Designing a minibinder for a FeoA-like domain

The surface covered by this binder was a patch of short helices and loops, with a little strand at one edge. It mixed lysines, arginines and aspartates with leucines, glycines and a tryptophan. It belonged to the ferrous iron transporter FeoA-like domain-containing protein of a Candidatus Aminicenantes bacterium.

Target sequence: MVTIDLVDAPANTELEVLEINAGKTAKKRLISMGIHTGDKLIKYEGASWGPVLVKNITLNSTKIAIGRGLALRIWVGYAAKENS

Starting binder, a helical design of 94 residues: GEEEIRKKYKKILKEIAKEFLEEAKKKKLSDLRKLLKEYSKKVYDRYDDSDDPNMMPILVRIDKFFNFMYYVVDLAKKKGNKDILAEKIFKKVQ

Folding the sequences together gives this model.
Amino acid sequence: MVTIDLVDAPANTELEVLEINAGKTAKKRLISMGIHTGDKLIKYEGASWGPVLVKNITLNSTKIAIGRGLALRIWVGYAAKENS
Amino acid sequence: GEEEIRKKYKKILKEIAKEFLEEAKKKKLSDLRKLLKEYSKKVYDRYDDSDDPNMMPILVRIDKFFNFMYYVVDLAKKKGNKDILAEKIFKKVQ
Repeated sequence: MVTIDLVDAPANTELEVLEINAGKTAKKRLISMGIHTGDKLIKYEGASWGPVLVKNITLNSTKIAIGRGLALRIWVGYAAKENS
Repeated sequence: GEEEIRKKYKKILKEIAKEFLEEAKKKKLSDLRKLLKEYSKKVYDRYDDSDDPNMMPILVRIDKFFNFMYYVVDLAKKKGNKDILAEKIFKKVQ
């Protein structure tokens, strides 16, 4: 399992939220957006400078736009890609 | 009120712009995204644990400002010209 912040995480890959490494202000924002530890997310392809766009698979959400500063506080895990 | 939030936000953004631009002078164009990533983490840590009820809207605006700075860094890399960083970033925080 590879672990990384959500900003640098690969797109179109199932991600698990392992930790929200944030203070109370950022945690309240992420909870209000529907992001919780243990959730499965998938990240959409996006511009290198725009917000991070995800779907919360666990909650079957619509598209969620997460600012890059907040996304840096979200630690995720995913299975490493295999060449086949 | 709203005017107090606006003044606090503008002061914070001017500080962020000044600090980033000073560090960016010392870095190659290819290193600027890494610098910006590390700096945005520091800025969030600085303000994230505030008891100030006005800090949530300020954090949202800080996040949008970092998105803008990522855009300017990418533009500077595309043009091979670091000088546009100061121009575009200071214009934004006026």

Every structure and binding effect described here was computed, and none was measured. Each mutant was compared with the parent sequence, meaning the best design up to that point. Edited residues always belong to the binder, and the partners they touch belong to the target.

Mutant 1. M56Y+D63Y put two tyrosines on helix 3. The starting design could not be placed reliably on the target, so neither old residue had known contacts. The pair was predicted to impair binding and was dropped. The mutant could not be placed either, leaving no contacts to explain why.

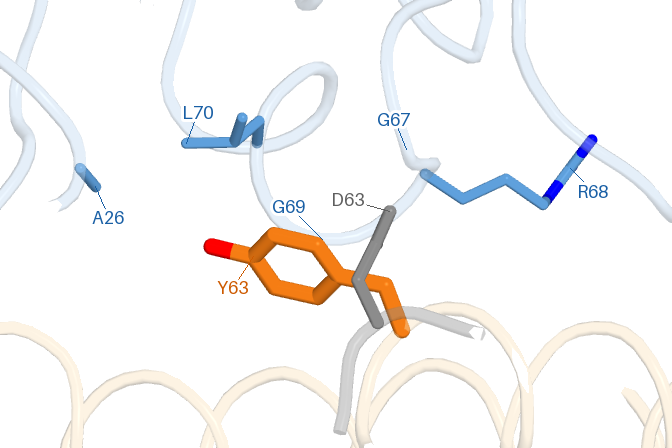
D63Y near target G67, G69 and L70; in close-ups, old side chains are gray, new ones orange and target residues blue. These views use one predicted model apiece and draw its polar contacts as dashes; the text counts only contacts that most of the models share.

Mutant 2. K41E+D48L+Y71F reversed one charge and removed another on helix 2, and took a hydroxyl off helix 3. Again, the old residues had no assignable partners. Predicted binding was impaired, and the starting design remained the parent sequence. The binder's position was still too uncertain to suggest a cause.

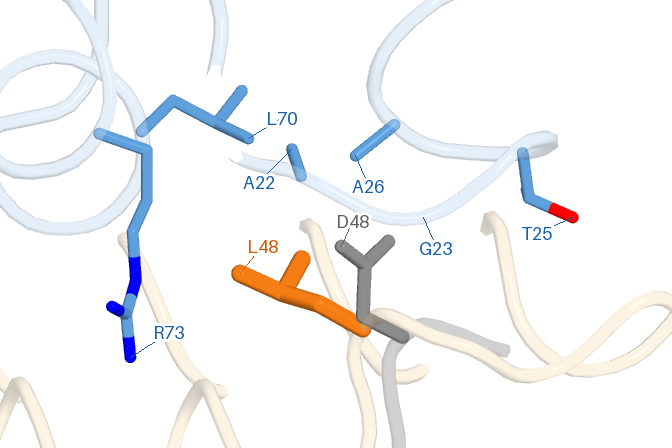
D48L near target G23, T25 and A26.

Mutant 3. N67M+Y70W made two helix 3 residues, also without known contacts, more hydrophobic. This was predicted to improve binding greatly, and it became the parent sequence. The binder now had a defined pose: M67 lay against target G50, P51, G67 and R68, and W70 against W49 and R68. A flexible methionine can settle over glycine and proline, while tryptophan offers a broad face to aromatic rings and arginine. Together they probably supplied an anchor.

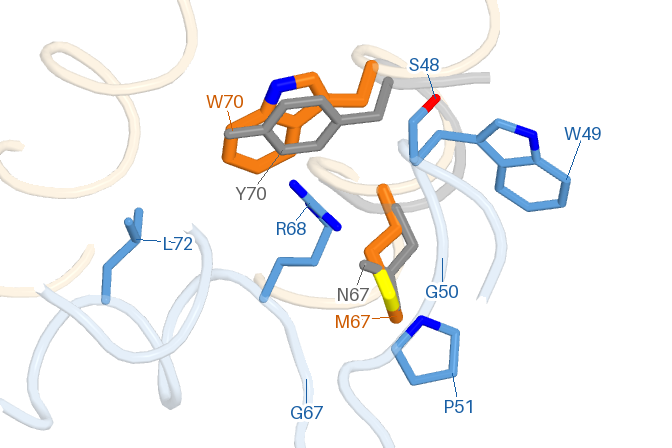
N67M+Y70W with target W49, G50, P51, G67 and R68.

Mutant 4. Next came K37R+K41H+V60I. On helix 2, K37 formed salt bridges with target D5 and D8, K41 hydrogen-bonded to R73 through its backbone, and both touched L72. On helix 3, V60 touched R29. The combination was predicted to improve binding and was carried forward. All three kept their partners, with H41 now bonding to R73 through its side chain. Binder Y44 and D48 gained hydrogen bonds to the backbones of target L70 and T25, respectively, while D63 lost one to the R68 backbone. Helix 2 may have seated better, though no single edit could take the credit.

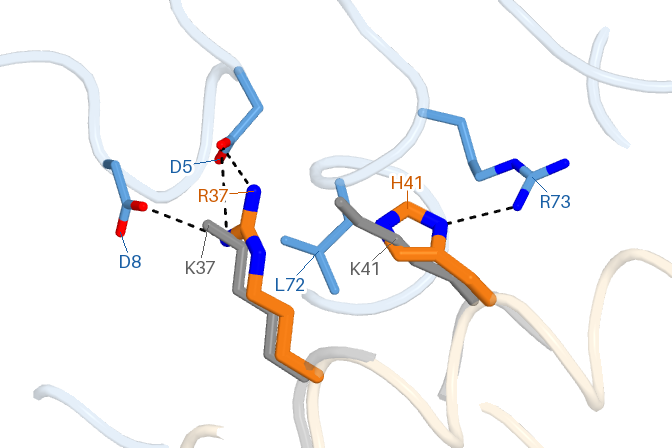
K37R+K41H with target D5, D8, L72 and R73.

Mutant 5. Y44F+V72A trimmed two side chains. Y44, on helix 2, rested on target G69, L70 and R73 and hydrogen-bonded to the L70 backbone; V72, on helix 3, had no lasting contact. Predicted binding was essentially unchanged, so the parent sequence stayed. F44 still covered G69 and L70 but lost the hydrogen bond and the R73 contact, while binder L59 picked up target A26. The ring seemed to matter more than its hydroxyl.

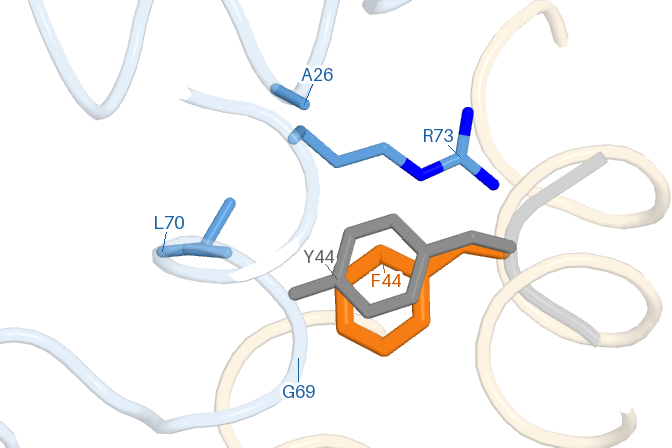
Y44F with target A26, G69, L70 and R73.

Mutant 6. K28E+Y44F paired the same tyrosine edit with a charge reversal at a loop lysine that had no steady partner. The prediction again showed no real change, and neither edit was kept. E28 stayed clear of the target, and F44 behaved as before. Binder L59 again reached target A26, and D63 regained its bond to the R68 backbone, perhaps offsetting the lost hydroxyl.

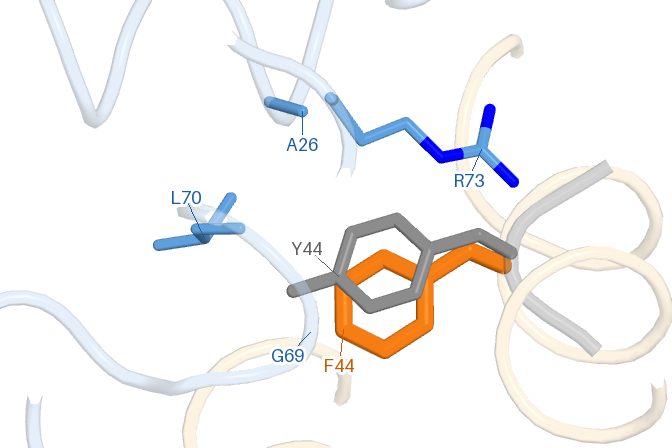
Y44F beside target G69, L70 and R73, with A26 also drawn.

Mutant 7. D48E+S50A altered the end of helix 2 and the following loop. D48 hydrogen-bonded to the backbone of target G23, T25 and A26, while S50 only brushed K24 and T25. The edits were predicted to impair binding severely and were discarded. No reliable pose remained. Aspartate is well suited to capping the exposed backbone amides at the start of a helix, and glutamate's extra carbon may have spoiled that fit, although S50A could have contributed.

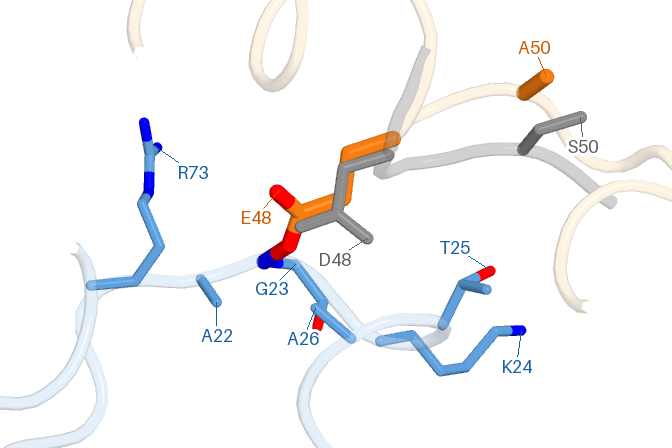
D48E+S50A near target G23, K24, T25 and A26.

Mutant 8. R37K+M67F+W70F changed R37, which bridged target D5 and D8, along with M67, over the G50 and P51 loop, and W70, against W49 and R68. A large impairment of binding was predicted, and the parent sequence stood. The binder lost its defined position. Lysine had already made the same salt bridges in mutant 3, so suspicion fell on the phenylalanines, one stiffer than methionine and the other smaller than tryptophan.

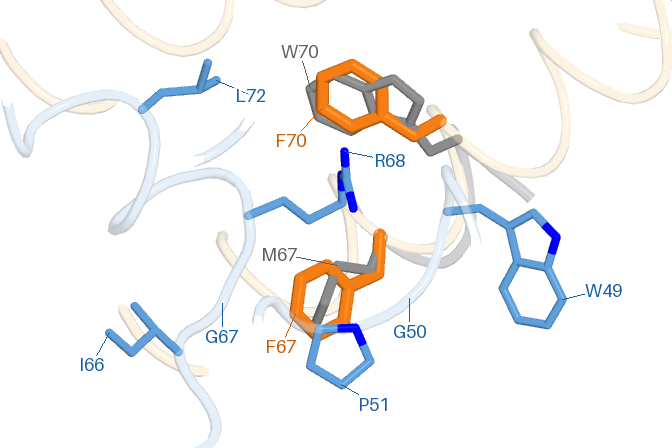
M67F+W70F near target W49, G50, P51, G67 and R68.

Mutant 9. H41L+Y44L replaced two rings on helix 2. H41 touched target L72 and bonded to R73, and Y44 covered G69, L70 and R73. This mutant was predicted to impair binding and was set aside. L41 still met L72 and R73, but L44 only grazed the tyrosine's partners. Binder D63 also lost its contact with target G69 and its bond to the L70 backbone. Leucine probably filled position 44 less well than a flat ring.

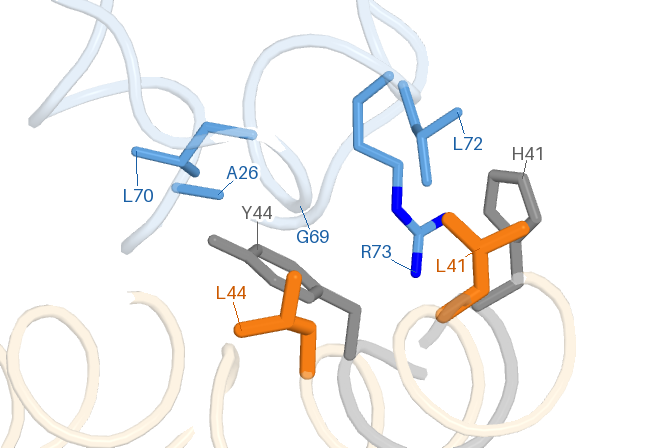
H41L+Y44L with target G69, L70, L72 and R73.

Mutant 10. In S50E+D51W+D63S, the loop residue S50 had been marginal, but D51 formed a salt bridge with target K24. D63, on helix 3, sat against G67 and G69 and bonded to the backbone of G69 and L70. Binding was predicted to be sharply impaired, and the edits went no further. The mutant had no dependable pose. Losing the salt bridge, a second apparent helix cap, or both could account for that.

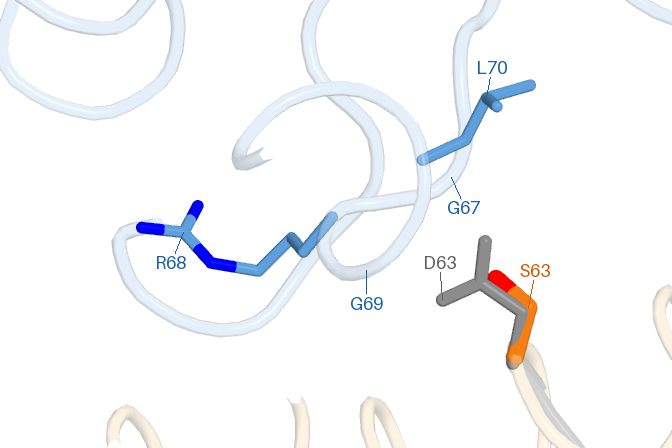
D63S, overlaid on the parent sequence's pose, near target G67, G69 and L70.

Mutant 11. Y44D+D45S exchanged the ring over target G69 and L70 for an acid, and removed the neighboring aspartate that paired with R73. The model predicted heavily impaired binding, so the parent sequence was retained. It could no longer place the binder with confidence. A short, charged side chain was likely a poor cover for target L70, and serine could not replace a salt bridge.

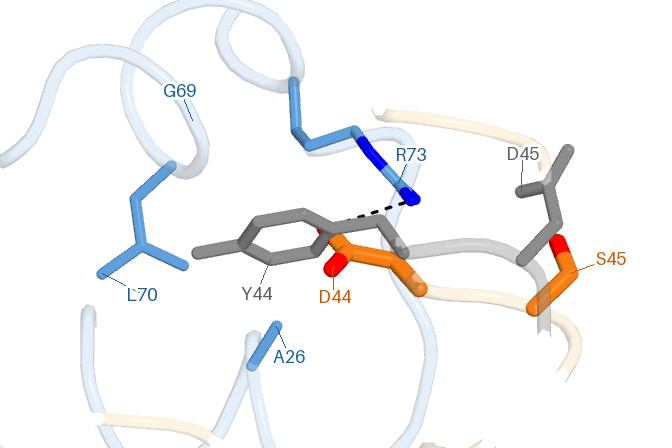
Y44D+D45S near target G69, L70 and R73.

Mutant 12. D45N+D48L+S50Q changed the salt-bridge partner of target R73, the aspartate holding the G23, T25 and A26 backbone, and the lightly engaged S50. These edits were predicted to impair binding greatly and were rejected. No trustworthy pose emerged. Asparagine lacks the charge and leucine's side chain cannot hydrogen-bond, so two polar attachments were probably weakened at once.

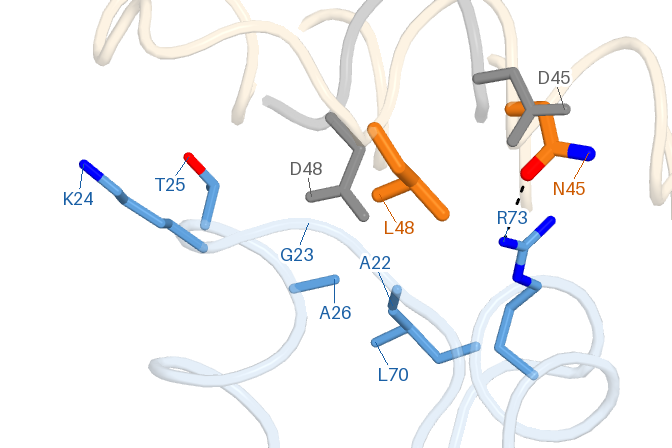
D45N+D48L near target G23, T25, A26 and R73.

Mutant 13. R37Y+Y44N+D49F involved the arginine bridging target D5 and D8, the ring over G69 and L70, and a loop aspartate that skimmed G23 and K24. Predicted binding was far weaker, and nothing was carried forward. The pose became uncertain. Giving up both the positive charge and the ring's packing was a plausible cause, though the edits could not be separated.

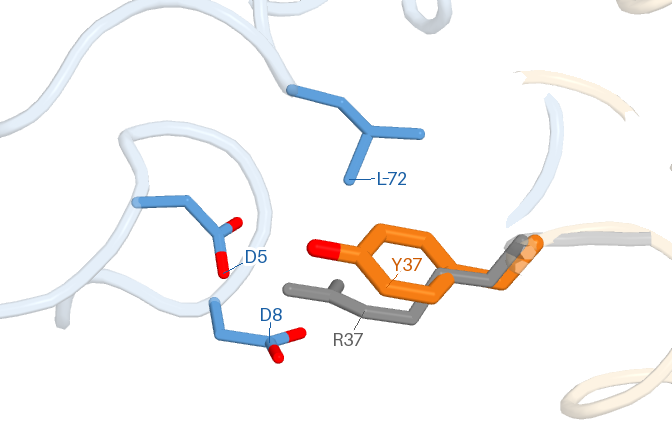
R37Y, overlaid on the parent sequence's pose, near target D5, D8 and L72.

Mutant 14. E23K+R33D+Y39V included two residues with no steady target contact, E23 on helix 1 and Y39 on helix 2. R33, also on helix 2, bonded to the backbone of target S48 but sat near the similarly charged R68. The trio was predicted to improve binding and became the parent sequence. None of the new residues held a contact, though binder W70 now reached target L72. Relief of the repulsion from R68 may have outweighed the lost hydrogen bond, but the other edits could also have helped.

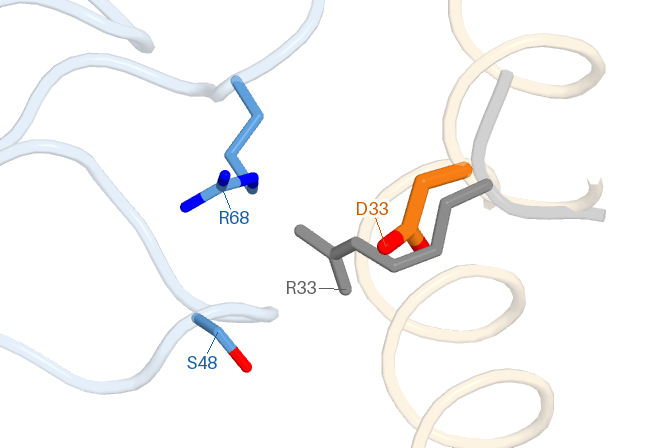
R33D with target S48 and R68.

Mutant 15. Y44M+D49S replaced the tyrosine, which now touched target A26 as well as G69, L70 and R73, and the aspartate skimming G23 and K24. The result was a steep predicted impairment of binding, and the parent sequence was kept. M44 reached only L70, and S49 had no steady partner. Despite small gains elsewhere, binder D63 lost its G69 contact and L70 backbone bond, and M67 lost target G50. As with leucine, a missing ring at position 44 seemed to unsettle helix 3 too.

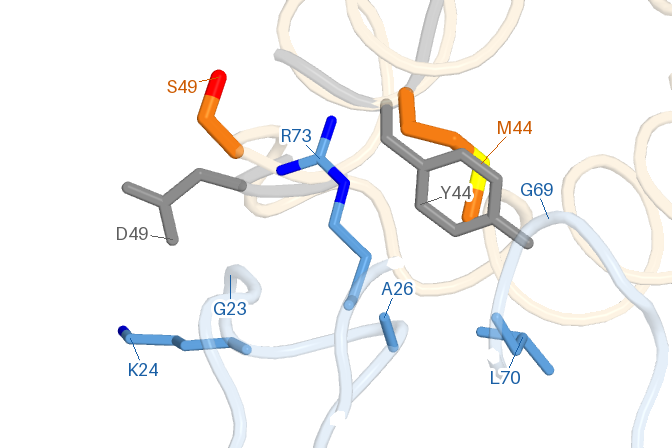
Y44M+D49S with target G23, K24, A26, G69, L70 and R73.

Mutant 16. S40V+D49N changed two lightly engaged residues: S40, on helix 2 near target G69 and L72, and D49, near G23 and K24. The pair was predicted to improve binding and was adopted. V40 made firm contact with G69 and L72, N49 hydrogen-bonded to the K24 backbone, and binder W70 added target G69. Valine probably filled a small nonpolar gap, while asparagine offered a hydrogen-bond donor that aspartate lacked. Either or both may have mattered.

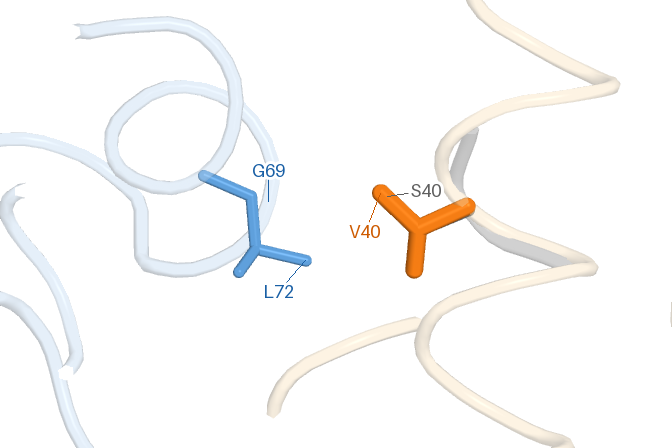
S40V with target G69 and L72.

Mutant 17. R37E+D45K reversed two charges on helix 2, where R37 paired with target D5 and D8 and D45 with R73. It was predicted to impair binding strongly and was not kept. E37 still touched L72 but faced the negative D8, and K45 made no lasting contact. The lost salt bridges and new repulsion were the likely reasons.

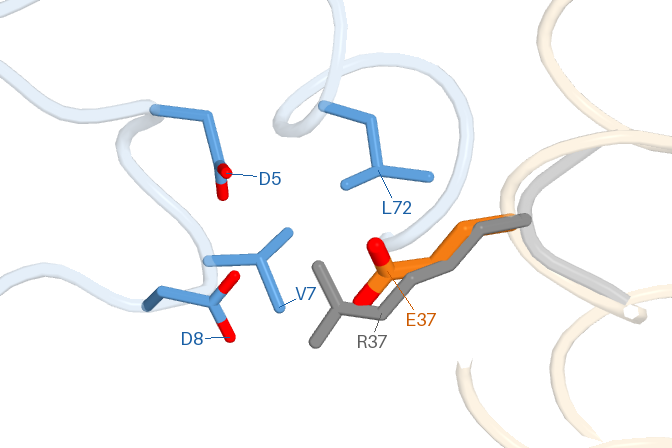
R37E with target D5, V7, D8 and L72.

The best design was mutant 16, which carried N67M+Y70W, K37R+K41H+V60I, E23K+R33D+Y39V and S40V+D49N. It had a confidently modelled interface and was predicted to bind far better than the starting design.

Final binder sequence: GEEEIRKKYKKILKEIAKEFLEKAKKKKLSDLDKLLREVVHKVYDRYDNSDDPNMMPILIRIDKFFMFMWYVVDLAKKKGNKDILAEKIFKKVQ

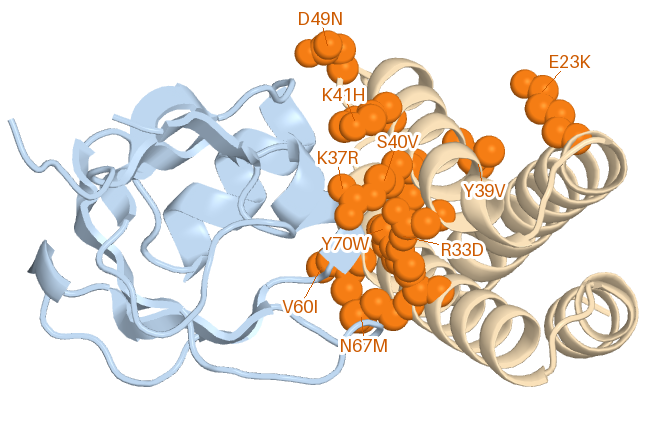
The final complex, with the target pale blue, the binder pale orange and side chains that differ from the start as orange spheres.

For this target, the predictions favored a nonpolar center with precisely placed polar groups around it. Binder M67 and W70 covered the target's W49 to P51 loop and R68, V40 fitted against G69 and L72, and position 44 did best with an aromatic ring, either tyrosine or phenylalanine. Short aspartates at binder positions 48 and 63 held exposed target backbone, supported by N49. Charges were matched: binder R37 to target D5 and D8, binder D45 to target R73, and binder D51 to target K24, with H41 adding a hydrogen bond to R73.

The predictions argued against nonaromatic residues at 44, phenylalanines at 67 and 70 together, replacing the aspartates at 48 and 63, and like charges facing target D8 or R68. Because every mutant combined edits, these preferences remain inferences about individual positions.